Scientist: The target is the protein archease: MKKRFEFLEHTADVYIASYGESLEEAFENAALATFEVMTDLKKIKPKVEETIELDAHDESALLYNWLEEFLIRFETTGNLYSRFKVLNIEETPSGLKLKAKAWGEPYDPEKHPSKVGIKAVTYHRMEIMKKPKSIILRFILDI

The starting minibinder is: DEEVLAQFEEFRRIIYSMPADPEVQPLQELFRAAYIAVYRFRQSGGGPEALREAREAMDAFLEALAELRRRQQ

Colleague: The structures and binding effects may be plausible, but all are computed rather than measured.

Scientist: How does R32K in the binder fare?

Colleague: R32, on helix 2, lies against the target's E68 and I72, forms a salt bridge with E68 and hydrogen-bonds to the backbone of K119. The candidate ranks about level with the start, which remains the running best. Lysine keeps all of this but the salt bridge, suggesting that this pairing is dispensable.

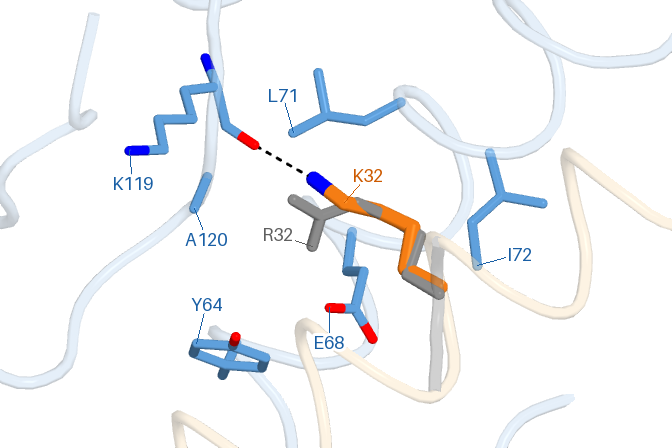
R32K is shown near target E68, I72 and K119, with the old side chain gray, the new one orange and target residues blue. Here and below, any dashes link polar atoms that lie close in one sampled model; the description keeps to bonds found in a majority of the models.

Scientist: What about A20T?

Colleague: A20, in the binder's loop, nestles against target S60, A61 and Y123, and its backbone hydrogen-bonds to D58. Threonine scores far below the running best. No reliable pose emerges, perhaps because a branched side chain is too bulky for this niche.

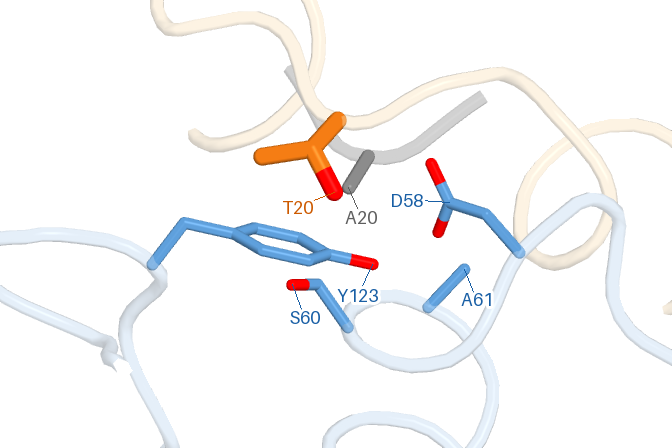
A20T is shown with target D58, S60, A61 and Y123.

Scientist: And I36H, on helix 2?

Colleague: I36 rests against target E75. The change is predicted to impair binding greatly. The binder's placement becomes uncertain; a polar ring may substitute poorly for a compact hydrocarbon.

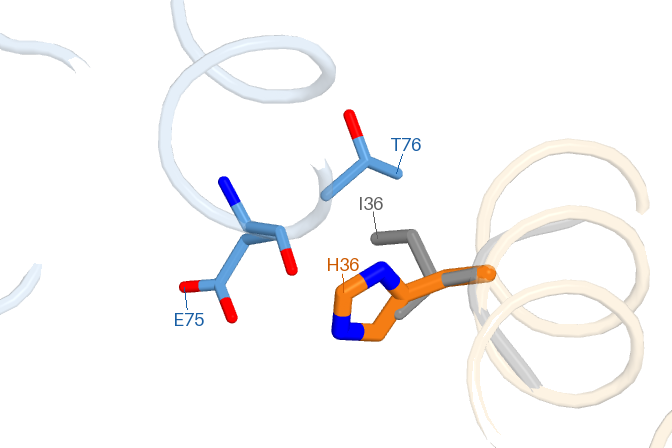
I36H is overlaid on the earlier pose beside target E75 and T76.

Scientist: What does I36Y do?

Colleague: It replaces the same isoleucine against target E75, and ranks far worse than the running best. There is no dependable pose to inspect, but tyrosine and histidine may both be the wrong shape here.

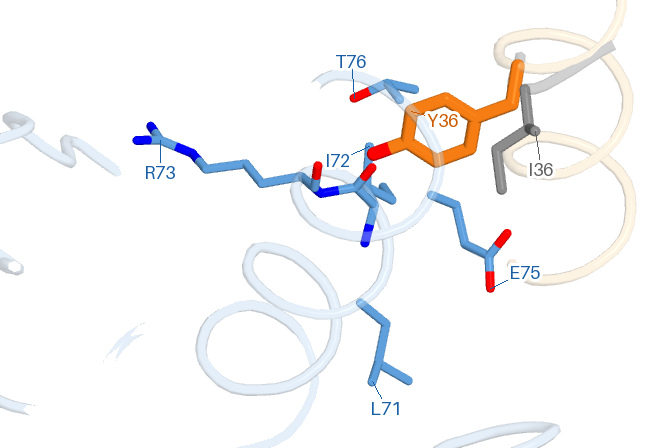
I36Y is overlaid on the earlier pose near target I72, E75 and T76.

Scientist: How about M18H, in the loop?

Colleague: M18 only grazes target H57 and A61. The candidate is far inferior by the score and has no settled placement. Such light contacts don't explain that, though methionine might help shape the binder's own loop.

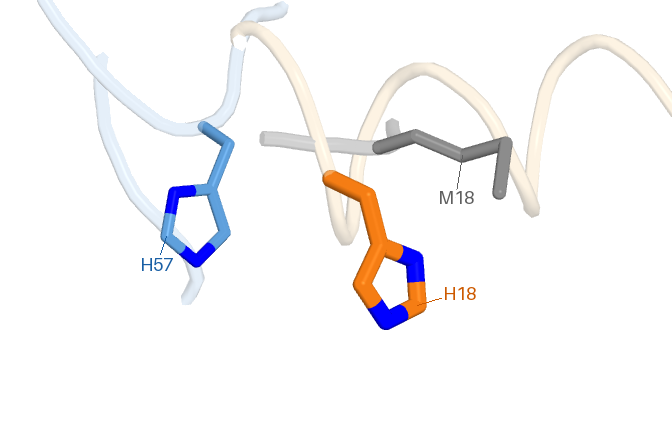
M18H is placed on the earlier pose near target H57.

Scientist: What happens with R12K?

Colleague: R12, on helix 1, forms a salt bridge with target E69. Lysine scores far below the running best. The complex cannot be modelled confidently; since the charge is retained, arginine's reach or hydrogen-bonding geometry may matter in this design.

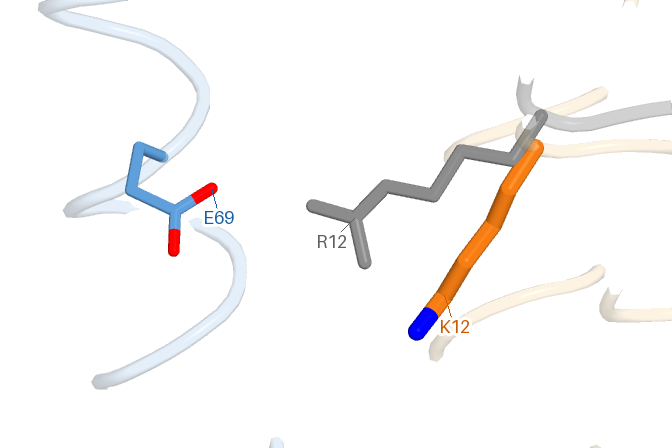
R12K is placed on the earlier pose beside target E69.

Scientist: And R32A?

Colleague: This removes the arginine that meets target E68, I72 and K119. It ranks far worse, with no trustworthy pose. Given that lysine is tolerated, the position probably needs a long, positive side chain able to pack and reach the target's backbone.

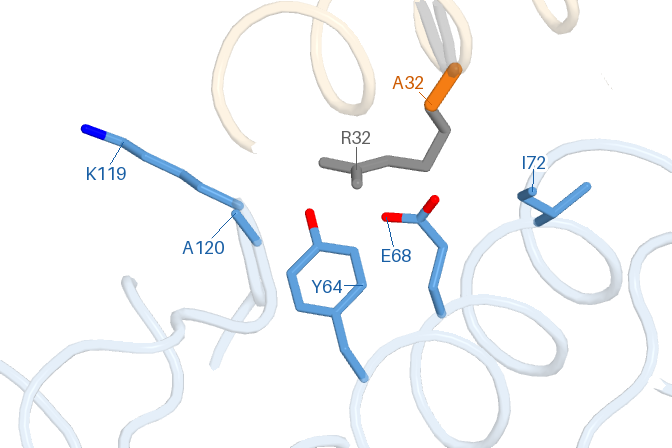
R32A is superimposed on the earlier pose with target E68, I72 and K119.

Scientist: What comes of P19L?

Colleague: P19, in the loop, sits against target H57. Leucine is predicted to impair binding severely. The bound arrangement is unresolved, possibly because proline's rigidity holds the loop in a shape that fits.

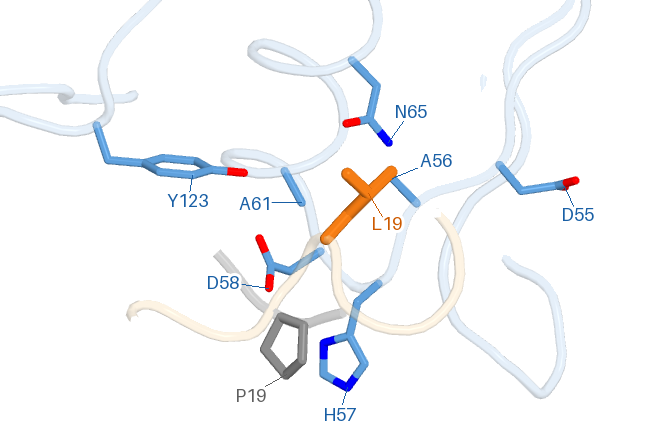
P19L is superimposed on the earlier pose near target H57, D58 and A61.

Scientist: How does R40S compare?

Colleague: R40, on helix 2, makes a salt bridge with target E75. The candidate ranks worse, so the start is still the running best. Serine makes no lasting target contact, presumably being too short and lacking the complementary charge.

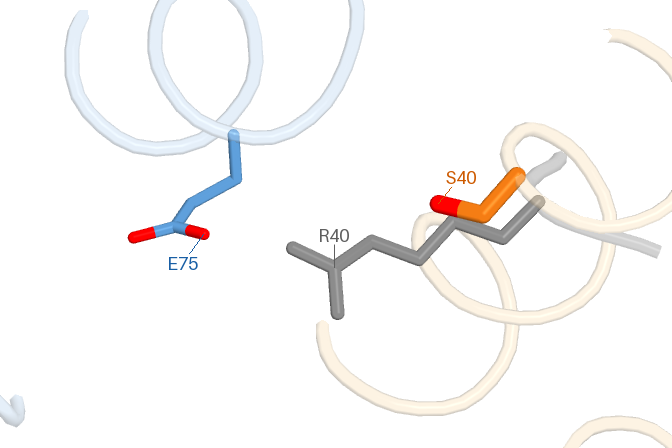
R40S is shown beside target E75.

Scientist: What about Q25E?

Colleague: Q25, on helix 2, touches target Y64, T122 and Y123 and hydrogen-bonds to the backbones of V121 and Y123. The candidate scores far above the start and becomes the running best. Glutamate keeps the packing with T122 and Y123 and the bond to Y123. Elsewhere, binder Y16 trades its hydrogen bonds to target N65 and E68 for packing against L54 and D55 and a backbone-to-backbone bond with H57, while binder R12 loses its salt bridge. The gain may come from this resettling of helix 1, since the local contacts alone don't explain it.

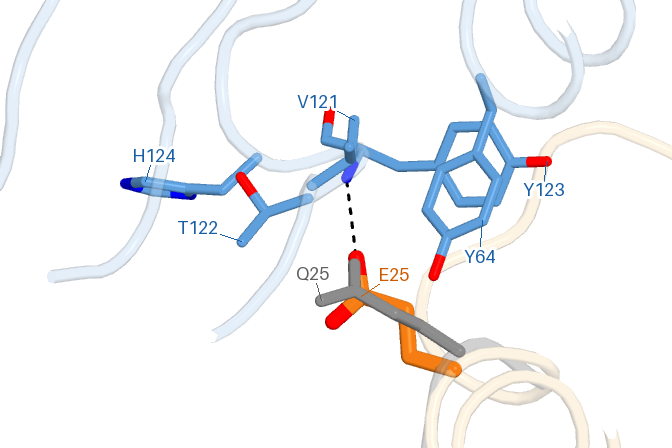
Q25E is shown with target Y64, V121, T122 and Y123.

Scientist: With Q25E carried forward, what does Y16Q do?

Colleague: Y16 now lies against target L54, D55 and N65, with that backbone bond to H57. Glutamine is inferior by the score. Of those contacts it retains only D55, suggesting that the broad aromatic ring helps seat this end of helix 1.

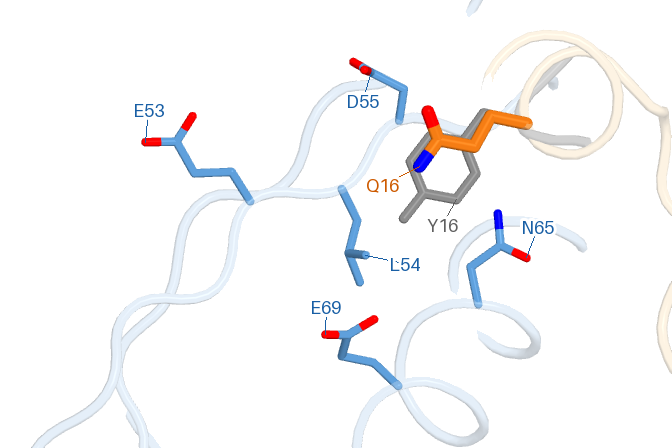
Y16Q is shown with target L54, D55 and N65.

Scientist: And E25M?

Colleague: E25 contacts target T122 and Y123 and hydrogen-bonds to the latter's backbone. Methionine ranks worse than the running best. It adds packing against target Y64 but loses that bond, and binder R32 loses its bond to target K119. Contacts gained elsewhere apparently don't compensate, so a polar tip seems preferable here.

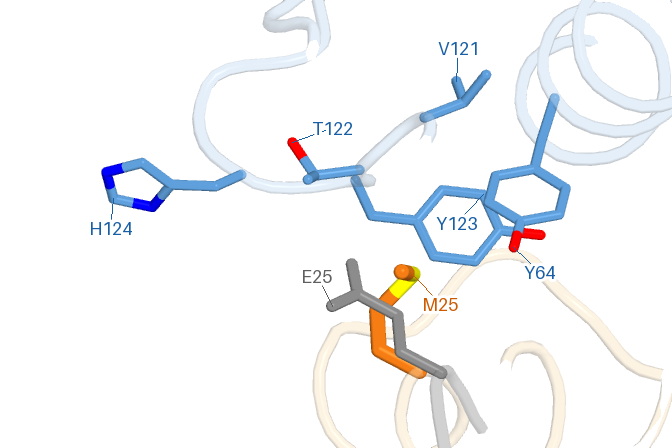
E25M is shown with target Y64, T122 and Y123.

Scientist: Where does I36L land?

Colleague: In the running best, I36 leans on target E75 and T76. Leucine scores far below it, leaving no credible pose. As leucine is similarly sized and hydrophobic, isoleucine's particular branching may be what counts, which would also fit the histidine and tyrosine results.

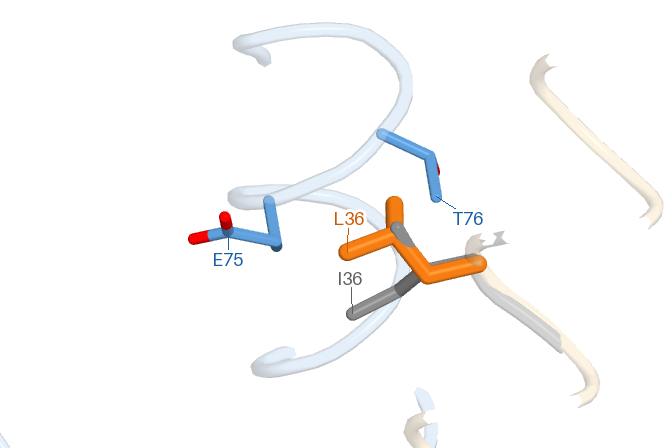
I36L is overlaid on the earlier pose beside target E75 and T76.

Scientist: What is the effect of M18I?

Colleague: The loop methionine just brushes target H57 and A61. Isoleucine is predicted to impair binding greatly, and the binder's position is left unclear. Again the contacts offer no explanation; the loop may need a flexible, unbranched side chain, which neither replacement supplies.

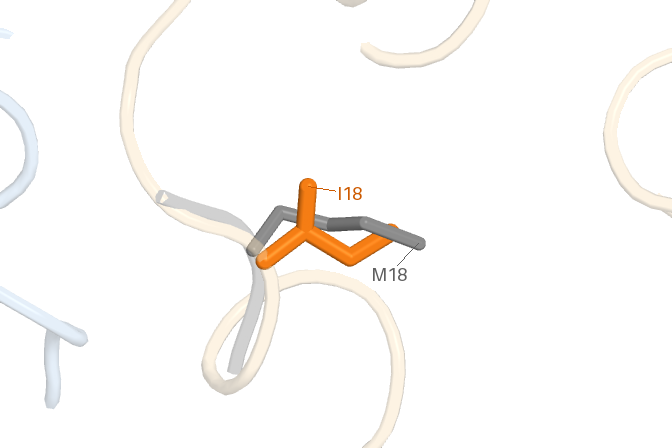
M18I is placed on the earlier pose, with no target residue close enough to draw.

Scientist: How about Y35K?

Colleague: Y35, on helix 2, rests on target I72. The candidate ranks worse. Lysine still touches I72 and adds a salt bridge to target E68, while binder Y16 loses contact with target L54. A ring probably covers the hydrophobic I72 better than a slender charged chain.

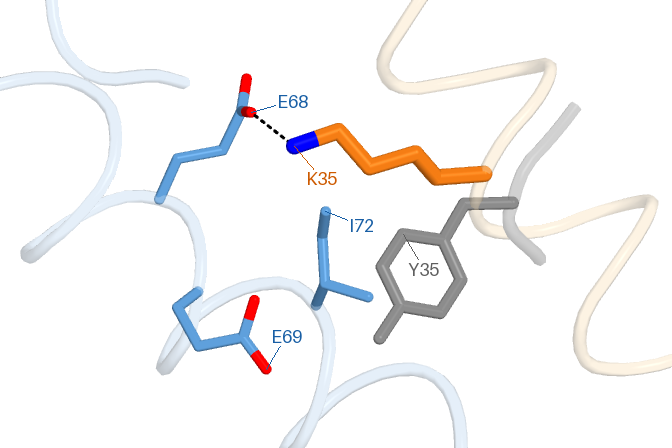
Y35K is shown with target E68, E69 and I72.

Scientist: And F31Y?

Colleague: F31, on helix 2, has no persistent contact with the target. Tyrosine is superior by the score, so this candidate becomes the running best. It only skims target I72, too little to explain the gain, although a hydroxyl might suit a partly exposed spot at the interface's edge.

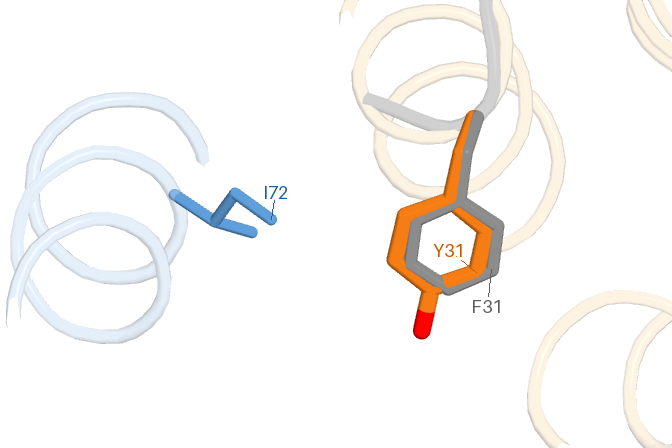
F31Y is shown near target I72.

Scientist: On that background, what does Y35R do?

Colleague: Y35 still lies against target I72. Arginine scores far below the running best. Like lysine, it touches I72 and forms a salt bridge with target E68, but binder Y16 loses its backbone bond to target H57, and binder P22 parts from target Y123. The new charge pair may shift the binder away from its better fit.

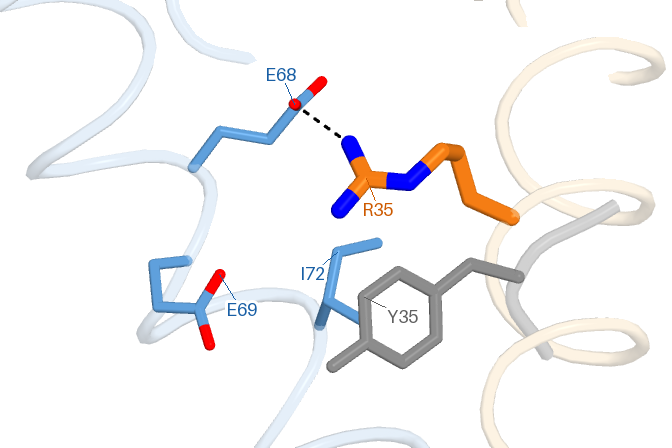
Y35R is shown with target E68, E69 and I72.

Scientist: Which design is best overall?

Colleague: Q25E+F31Y ranks far better than the start, and its interface is predicted with confidence. Its sequence is: DEEVLAQFEEFRRIIYSMPADPEVEPLQELYRAAYIAVYRFRQSGGGPEALREAREAMDAFLEALAELRRRQQ

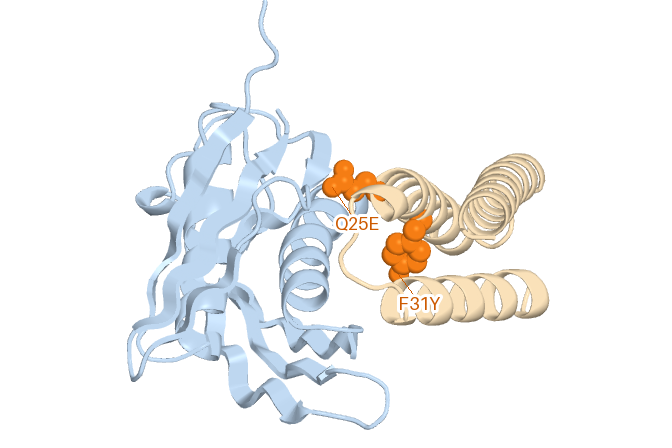
The whole final complex has the target pale blue, the binder pale orange and the side chains of Q25E+F31Y as orange spheres.

Scientist: So what does this target want from a binder?

Colleague: The predictions favor an aromatic Y16 against target L54, D55 and N65, followed by a loop that keeps M18, a rigid P19 on target H57 and a small A20 beside target S60, A61 and Y123. On helix 2, they favor glutamate at 25, bonding to the backbone of target Y123, and a long, positive side chain at 32 that reaches target E68, I72 and K119. Tyrosine is preferred at binder positions 31 and 35, near target I72, and isoleucine at 36, against target E75 and T76. Binder R12 and R40 outrank their replacements in the starting design, though neither salt bridge appears in the final interface.

The predictions argue against enlarging A20, shortening R32, disturbing the loop or trading Y35 for a positive residue, even when that adds a salt bridge. They also caution against assuming that a conservative change such as I36L is harmless.